# Fitting an antibody Fv to a helical patch on a nucleotidyl transferase domain

A protein surface that mixes greasy side chains with charged and polar ones poses two problems at once: a binder has to cover the former while leaving the latter with water or a hydrogen-bonding partner. The surface here was a largely helical patch on a polymerase nucleotidyl transferase domain-containing protein from unclassified Chloroflexota. All structures and binding changes below were computed, and none was measured at the bench.

Target sequence: MNLPSHLTPSERNSLEQALREVTARFPEEIRFMALFGSKARGDFGPDSDIDLLIIREGDDWQTRHAIRDPIYDANIEYTVMISPWVIGWERFQRLLSWQPGLFATLCRDAIELWRRPGTDSPLGLPESATTA

Starting Fv: VH: QVQLTESGPGLVAPSQSLSITCTVSGFSRSLHLDHWVRQPPGKGLEWLVVINSFGESRYNSALKSRLSISKDNSKSQVFLKMNSLQTDDTAMYYCARNHAMDYWGQGTTLTVSS VL: DIELTQSPATLSVTPGDSVSLSCRASQSVGNLLHWYQQKSHESPRLLIKYADMLESGIPSRFSGSGSGTDFTLSINSVETEDFGMYFCQQIESPPYTFGGGTKLEIK

Predicted structure:
């Protein structure tokens, strides 16, 4: 996992814990995890959240809550503000089809933290360099 | 490697309909956008329509009454239909893929002439 | 519809010259503008996406800049293979219009 150097030790440790717990509990459900927003870009302020994109297979609310639980536990343990965006793969694709600005911003800014083995990058940039 | 190939009738009489097919090979990602773009001889590019992986589409409003796009994901094919052809519909017709159309077919020529 | 006005219509240069091609949108398109090259009897080829992102495989002498309504494609030290047509395209809103093109030709 390649985290930006500007994150604090607490932010770094909380993300590492959240990533381990989520991928361990939901190994077939999670497709992709990435840092986005100001903490990915480096233009954050003192009150900025850590924006975490989590793309999953399904889209039911019960599993979404279960995926968020270890993230909120890490927030409490490390006194940080990880803000999870948990979204199903199909809904993510439909959203990006008609929001090219959002797609462009994610492709420019997002930092991949984890991808399920055997899957392509959902952001696809650069297609051959990021999909190895 | 990814390839897009257009196929169509070549020559069509006025008032008839166009049906052309874009066949895609070598593309493995499930998310894609497919566009049709045309270019009259010696002229610029005119965007016609787009369809996503799920069959949702957006049309050039000036041509929407005459255009229909559809797809068959199992055959990796995208279909363009255009009704009421006139001589000024004579053009090269291209299919292209993704938001920043990084994949293009070689094009298929349509001539509308009596 | 968002109109894209490209200028100049034709640009005559000698290989080795550096050039800039302009694309102006009738309303803001943010950074949702792409640049394409089309050589004679060929399909268009993506050069620059989202105003300033160089496409994989495109020589670094090409670059893009601008946002909102005013955009520029720059070619540093034009090579003989660069002659042809250049089109901009906006993808802010359908129809995803193209500009009228700039012809880059040998002087």
């Amino acid at each position: 996992m390649n985290l930006p150097s500007h994150l604090t030790p607490s932010e770094r440790n909380s993300l590492e814990q959240a990533l381990r717990e989520v991928t361990a509990r939901f190994p077939e459900e999670i497709r992709f995890m990435a840092l986005f927003g100001s903490k990915a870009r480096g233009d954050f302020g003192p009150d900025s959240d850590i924006d975490l994109l989590i793309i999953r297979e399904g889209d039911d609310w019960q599993t979404r809550h279960a995926i968020r639980d270890p993230i909120y536990d890490a927030n409490i343990e490390y006194t940080v503000m990880i803000s999870p965006w948990v979204i199903g793969w199909e809904r993510f694709q439909r959203l990006l089809s008609w929001q090219p600005g959002l797609f462009a911003t994610l492709c420019r800014d997002a930092i991949e933290l984890w991808r399920r083995p055997g899957t392509d990058s959902p952001l696809g940039l650069p297609e051959s360099a990021t999909t190895a | 490697q990814v390839q897009l190939t257009e196929s169509g009738p070549g020559l069509v009489a006025p008032s008839q309909s166009l049906s052309i097919t874009c066949t895609v090979s070598g593309f493995s990602r499930s998310l894609h956008l497919d566009h049709w773009v045309r270019q009259p001889p010696g002229k610029g590019l005119e965007w016609l329509v787009v369809i996503n992986s799920f069959g949702e589409s957006r049309y050039n409003s000036a041509l929407k009454s005459r255009l229909s796009i559809s797809k068959d994901n199992s055959k990796s094919q995208v279909f363009l239909k255009m009704n009421s052809l006139q001589t000024d519909d004579t053009a090269m017709y291209y299919c292209a893929r993704n938001h920043a159309m990084d994949y293009w077919g070689q094009g298929t020529t349509l001539t509308v002439s009596s | 519809d968002i109109e894209l006005t490209q200028s100049p219509a034709t640009l005559s240069v000698t290989p080795g010259d550096s050039v800039s091609l302009s694309c102006r949108a009738s309303q803001s398109v943010g950074n949702l503008l792409h640049w394409y090259q089309q050589k004679s009897h060929e399909s268009p080829r993506l050069l620059i996406k989202y105003a300033d992102m160089l496409e994989s495989g495109i020589p670094s002498r090409f670059s893009g800049s601008g946002s909102g309504t005013d955009f520029t494609l720059s070619i540093n030290s034009v090579e003989t293979e660069d002659f042809g047509m250049y089109f901009c395209q906006q993808i802010e809103s359908p129809p995803y219009t193209f500009g009228g093109g700039t012809k880059l030709e040998i002087k």

The prefixes H: and L: mark the antibody's heavy and light chains, numbered sequentially along each chain, and residues without a prefix belong to the target. Each mutant was built on, and compared with, the best design up to that point, called the current lead.

## Mutant 1

The edits were H:asparagine 52 to threonine, H:arginine 58 to leucine and L:asparagine 31 to tyrosine. H:Asn52 had hydrogen-bonded to Ser97 and packed against it and Trp98. H:Arg58 had also rested on Trp98, while L:Asn31 had grazed Arg108.

Predicted binding was sharply reduced. Both new heavy-chain residues kept their packing, L:Tyr31 brushed Gly101, and H:His99 gained a bond to the Ser97 backbone. H:Thr52 made no hydrogen bond, which may have mattered, but the edits could not be separated.

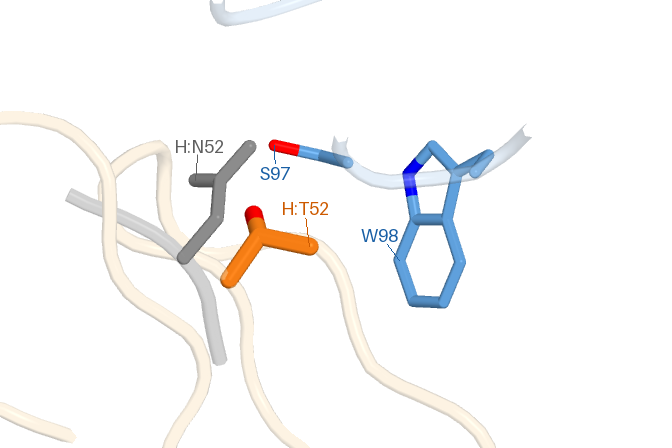
H:asparagine 52 to threonine beside Ser97 and Trp98, with the old side chain in gray, the new one in orange and target residues in blue. Dashes in these pictures mark polar contacts in a single prediction; the discussion ignores those that don't recur across predictions.

## Mutant 2

H:valine 50 to isoleucine enlarged a residue lying against Trp98, and L:isoleucine 91 to phenylalanine enlarged one against Pro100.

Predicted binding was essentially unchanged, so the starting design stayed. Each replacement kept its partner, though H:His99 lost its packing on Ser97. Both spots apparently accepted extra hydrophobic bulk without rewarding it.

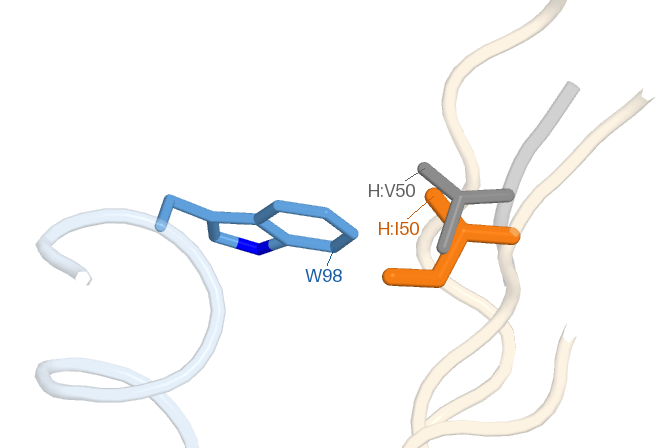
H:valine 50 to isoleucine next to Trp98.

## Mutant 3

This mutant combined H:phenylalanine 54 to aspartate, H:histidine 99 to isoleucine, L:asparagine 31 to aspartate and L:leucine 32 to tyrosine. H:Phe54 had covered Glu90, Gln93 and Arg94. H:His99, in CDR-H3, had bonded to the Leu96 backbone and contacted Ser97, Pro100 and Phe103. L:Leu32 had lain on Pro100 and Gly101, with L:Asn31 just reaching Arg108.

The result was a large reduction in predicted binding, with no reliable placement of the antibody. Isoleucine cannot reproduce histidine's side-chain hydrogen bond, and aspartate near Glu90 risks repulsion, so either could have contributed.

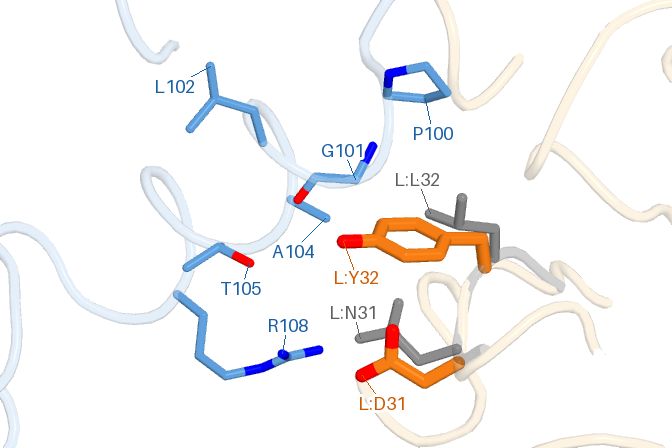
L:leucine 32 to tyrosine and L:asparagine 31 to aspartate, overlaid on the earlier pose near Pro100, Gly101 and Arg108.

## Mutant 4

The edits were H:leucine 31 to histidine, H:asparagine 52 to aspartate, H:glutamate 56 to aspartate and L:leucine 32 to histidine. The two leucines had touched Gln93 and the Pro100–Gly101 pair, respectively, and H:Asn52 had engaged Ser97 and Trp98. H:Glu56 had formed a salt bridge with Arg94 while packing on and hydrogen-bonding to Trp98.

Predicted binding was heavily reduced, and the complex became too uncertain to read. Plausibly, the shorter acid at H:56 could not reach both partners, or the polar histidines substituted poorly for leucine.

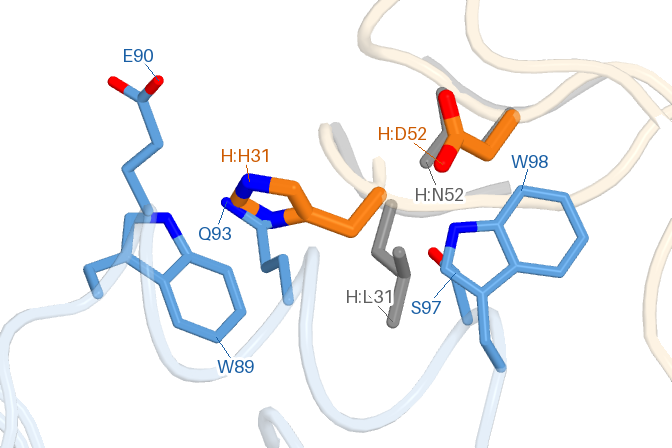
H:leucine 31 to histidine and H:asparagine 52 to aspartate, superimposed on the earlier pose with Gln93, Ser97 and Trp98.

## Mutant 5

H:asparagine 52 to aspartate returned, this time with H:serine 57 to glycine. The asparagine had bonded to Ser97 and packed on it and Trp98, which the serine had only skimmed.

Predicted binding stayed about level, and the edits were not kept. H:Asp52 left Ser97 and hydrogen-bonded to Trp98, while H:Glu56 lost its hold on that ring. H:Gly57 made no lasting contact, and L:Ile91 came off Pro100. One carboxylate seemed to have replaced another at the indole, suggesting that the Ser97 bond was negotiable and that H:Asp52 alone did not explain mutant 4.

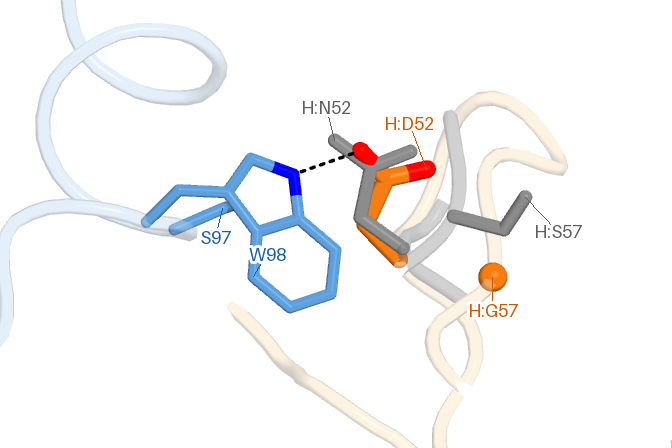
H:asparagine 52 to aspartate and H:serine 57 to glycine beside Ser97 and Trp98.

## Mutant 6

Two CDR-H2 edits came together: H:asparagine 52 to arginine, at the contact with Ser97 and Trp98, and H:phenylalanine 54 to tyrosine, over Glu90, Gln93 and Arg94.

Predicted binding was greatly reduced, leaving no trustworthy pose. Arginine may have been too long for the space and too positive so near Arg94, although the tyrosine's hydroxyl could not be ruled out.

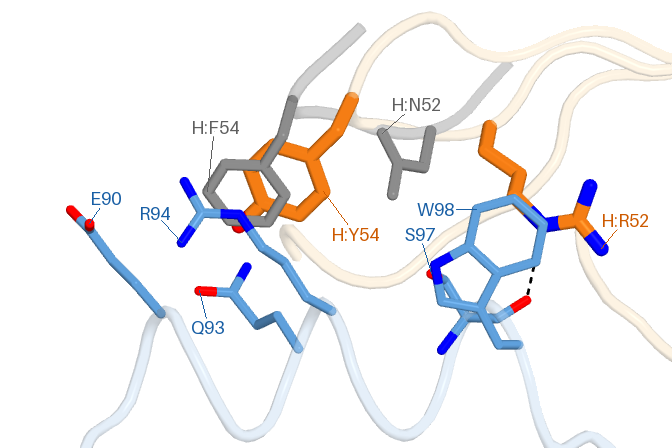
H:phenylalanine 54 to tyrosine and H:asparagine 52 to arginine with Glu90, Gln93, Arg94, Ser97 and Trp98.

## Mutant 7

Here the edits were H:leucine 33 to serine, H:serine 57 to threonine and L:leucine 32 to isoleucine. The original residues had packed on Ser97, grazed Trp98, and covered Pro100 and Gly101, respectively.

A steep reduction in predicted binding followed, and the antibody had no well-defined position. Serine probably left a gap at H:33, and isoleucine, which branches nearer the backbone, may have fitted differently at L:32.

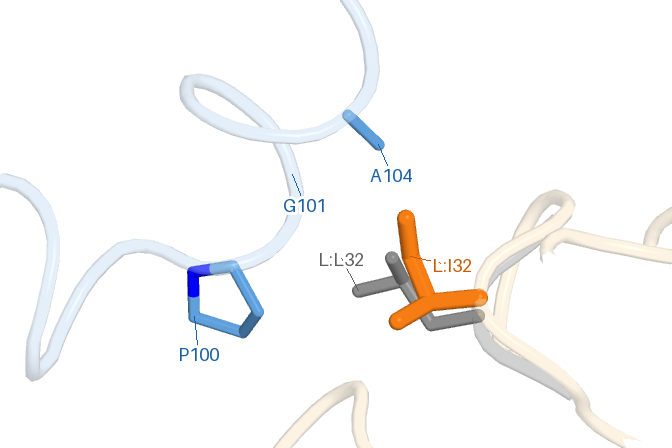
L:leucine 32 to isoleucine, placed on the earlier pose near Pro100, Gly101 and Ala104.

## Mutant 8

H:leucine 33 to phenylalanine altered the residue against Ser97, and L:tyrosine 50 to glycine removed a ring that had rested on Ala104.

Predicted binding was reduced by a wide margin. H:Phe33 still met Ser97, but L:Gly50 had no stable contact. H:His99 lost its Leu96 bond and Ser97 packing, and L:Ile91 left Pro100. The larger ring may have crowded H:His99, or glycine may have loosened the light chain's fit.

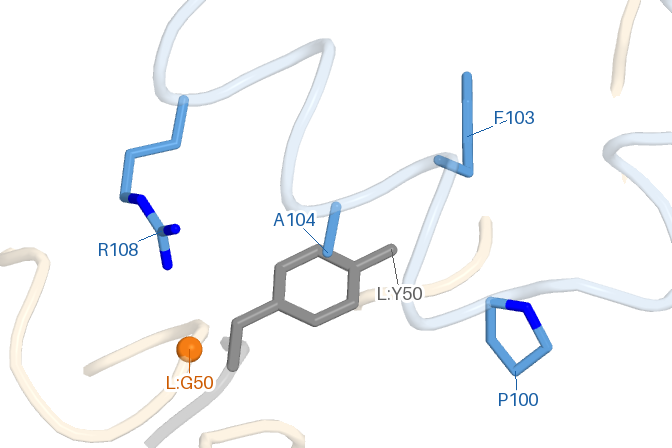
L:tyrosine 50 to glycine near Pro100, Phe103, Ala104 and Arg108.

## Mutant 9

This one carried H:leucine 31 to valine, H:aspartate 102 to serine and L:leucine 32 to phenylalanine. H:Leu31 had touched Gln93, L:Leu32 had covered Pro100 and Gly101, and H:Asp102 had made no steady contact.

Predicted binding was strongly reduced. Yet H:Val31 reached Trp89, Phe103 and Pro122, H:Arg29 picked up Phe103 and Gly124, H:Ser30 met Trp89, and L:Phe32 kept leucine's partners. The contacts did not explain the loss.

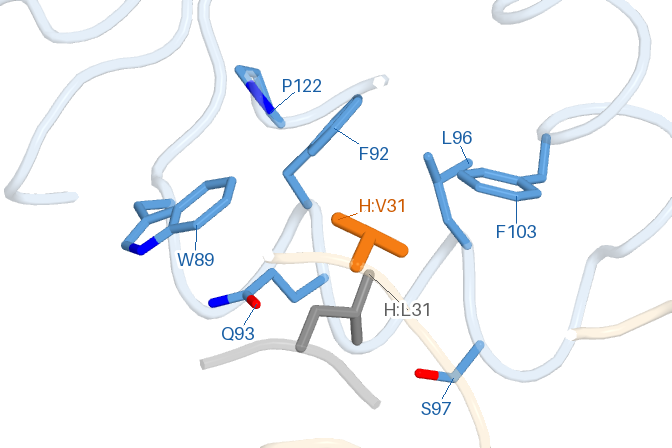
H:leucine 31 to valine among Trp89, Gln93, Phe103 and Pro122.

## Mutant 10

The edits were H:serine 53 to threonine, L:asparagine 31 to serine and L:proline 94 to leucine. Of the old residues, only L:Asn31 had touched the target, lightly, at Arg108.

Predicted binding was improved, and this mutant became the current lead. H:Thr53 now brushed Gln93, L:Ser31 still grazed Arg108, and L:Leu94 made no steady contact. So small a contact change left the gain largely unexplained, though altered loop shape was a possibility.

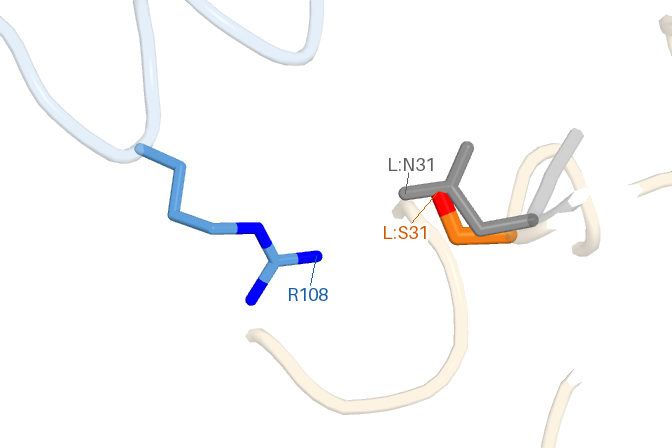
L:asparagine 31 to serine beside Arg108.

## Mutant 11

The new lead received H:serine 57 to alanine, L:tyrosine 50 to arginine and L:isoleucine 91 to leucine. H:Ser57 had skimmed Trp98 and L:Ile91 had packed on Pro100. L:Tyr50 had rested on Ala104, its backbone bonding to Arg108.

Predicted binding was reduced, and mutant 10 stayed in front. H:Ala57 lost contact and L:Leu91 only grazed Pro100. L:Arg50 kept Ala104, but Arg108 lost that backbone bond, a salt bridge with L:Asp52 and packing with L:Met53. Repulsion between the two arginines was a likely contributor.

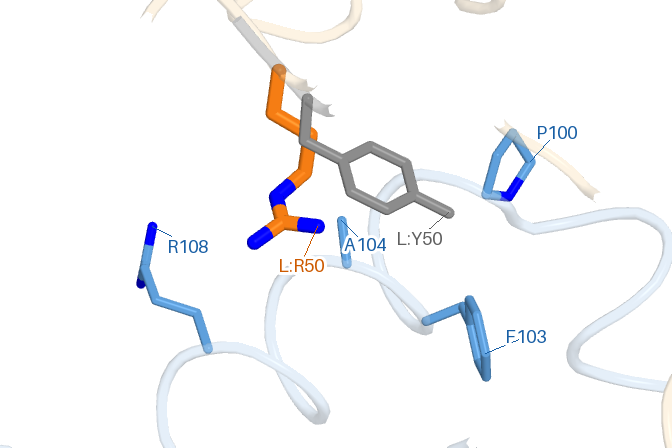
L:tyrosine 50 to arginine near Ala104 and Arg108.

## Mutant 12

This mutant combined H:phenylalanine 54 to leucine, H:asparagine 98 to glycine, H:aspartate 102 to glutamate and L:tyrosine 50 to threonine. H:Phe54 had covered Glu90, Gln93 and Arg94, and L:Tyr50 had engaged Ala104 and Arg108. Neither CDR-H3 residue had steadily touched the target.

Predicted binding improved, and all four edits were carried forward. H:Leu54 kept the ring's partners, L:Thr50 only brushed Ala104, and the CDR-H3 pair remained out of contact. H:Arg29 gained Pro122 and Gly124, H:Leu31 gained Phe92, and H:His99 lost Ser97. Neither aromatic ring was evidently required, and the smaller residues may have let CDR-H1 settle closer.

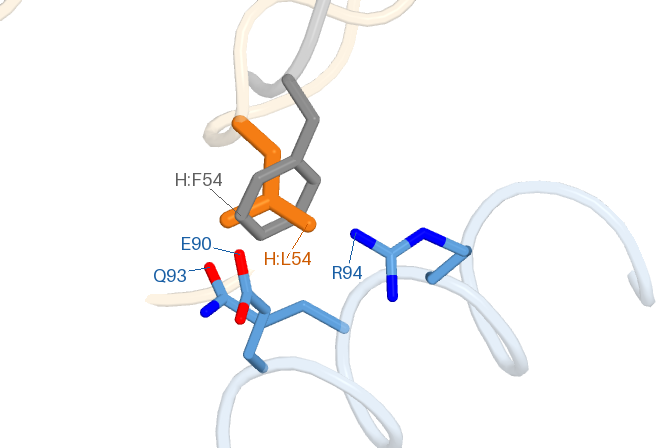
H:phenylalanine 54 to leucine against Glu90, Gln93 and Arg94.

## Mutant 13

Both edits lay in CDR-H1: H:serine 28 to asparagine and H:histidine 32 to tyrosine. The serine had grazed Asp120, and the histidine had lacked a stable contact.

The pair improved predicted binding and joined the current lead. H:Asn28 lightly touched Asp120 and Ser121, while H:Tyr32 stayed clear of the target. H:Ser30 gained packing on Asp120, and H:Arg29 left Pro122. The benefit may have been indirect, through better seating of CDR-H1 against the target's loop.

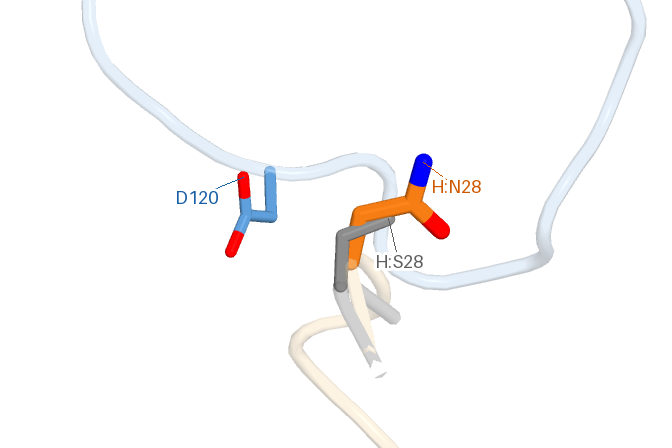
H:serine 28 to asparagine beside Asp120.

## Mutant 14

The edits were H:asparagine 28 to tyrosine, H:serine 30 to arginine, H:leucine 31 to histidine and H:histidine 99 to tryptophan. H:Asn28 had brushed Asp120 and Ser121. H:Ser30 had bonded to the backbones of both and packed on Trp89 and Asp120. H:Leu31 had nestled among Phe92, Gln93, Leu96, Phe103 and Pro122, and H:His99 had bonded to the Leu96 backbone and leaned on Phe103.

Predicted binding was drastically reduced, with no dependable pose, so the edits were dropped. Added bulk at H:30 and H:99 and a polar ring in the greasy H:31 pocket were all plausible causes.

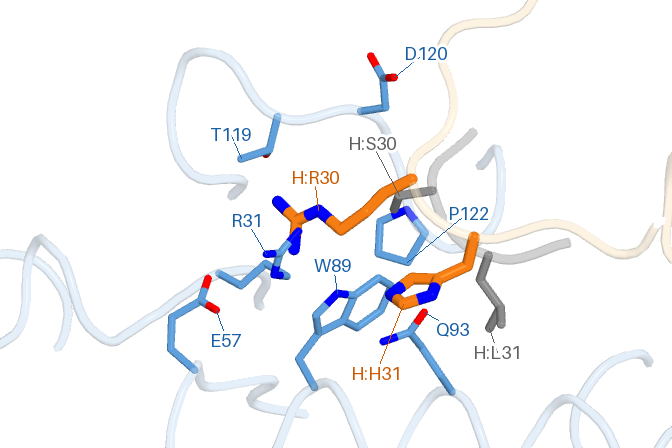
H:leucine 31 to histidine and H:serine 30 to arginine, overlaid on the earlier pose near Trp89, Gln93, Asp120 and Pro122.

## The best design and what the target favored

Mutant 13, which also carried the edits of mutants 10 and 12, was the best overall. Its predicted binding was greatly improved over the start, and its interface was modelled with confidence.

Final Fv: VH: QVQLTESGPGLVAPSQSLSITCTVSGFNRSLYLDHWVRQPPGKGLEWLVVINTLGESRYNSALKSRLSISKDNSKSQVFLKMNSLQTDDTAMYYCARGHAMEYWGQGTTLTVSS VL: DIELTQSPATLSVTPGDSVSLSCRASQSVGSLLHWYQQKSHESPRLLIKTADMLESGIPSRFSGSGSGTDFTLSINSVETEDFGMYFCQQIESLPYTFGGGTKLEIK

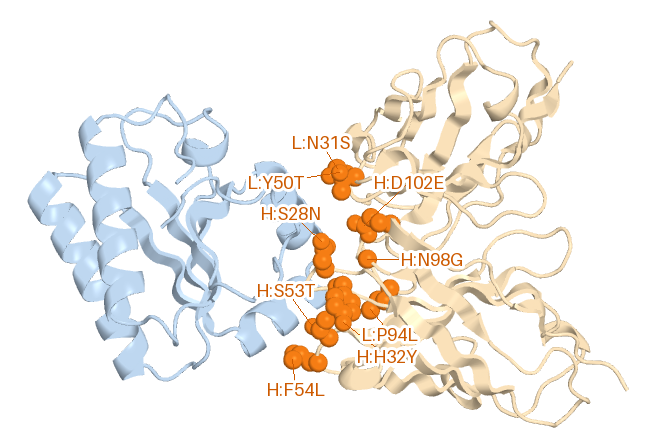
The final complex, with the target in pale blue, the binder in pale orange and side chains that differ from the start as orange spheres.

The predictions favored a conserved heavy-chain core: a small hydroxyl residue at H:30 against the Asp120–Ser121 backbone, leucine at H:31 in the pocket of Phe92, Leu96 and Phe103, leucine at H:33 on Ser97, and histidine at H:99 bonding to the Leu96 backbone. Trp98 was best served by hydrophobic packing from H:Val50, cover from H:Arg58 and a compact polar residue at H:52, with H:Glu56 linking it to Arg94. Nearby, H:Thr53 bonded to Gln93, and leucine sufficed at H:54.

On the light chain, the predictions favored L:Leu32 and L:Ile91 over Pro100, and a small, neutral L:Thr50, which hydrogen-bonded to Arg108 in the final model. They argued against arginine at H:52 or L:50, near the target's own arginines, and against replacing H:Leu31, H:Leu33, H:His99 or L:Leu32. No edit was tested alone, so these preferences remained inferences, but each predicted gain left that core intact and changed the residues around it.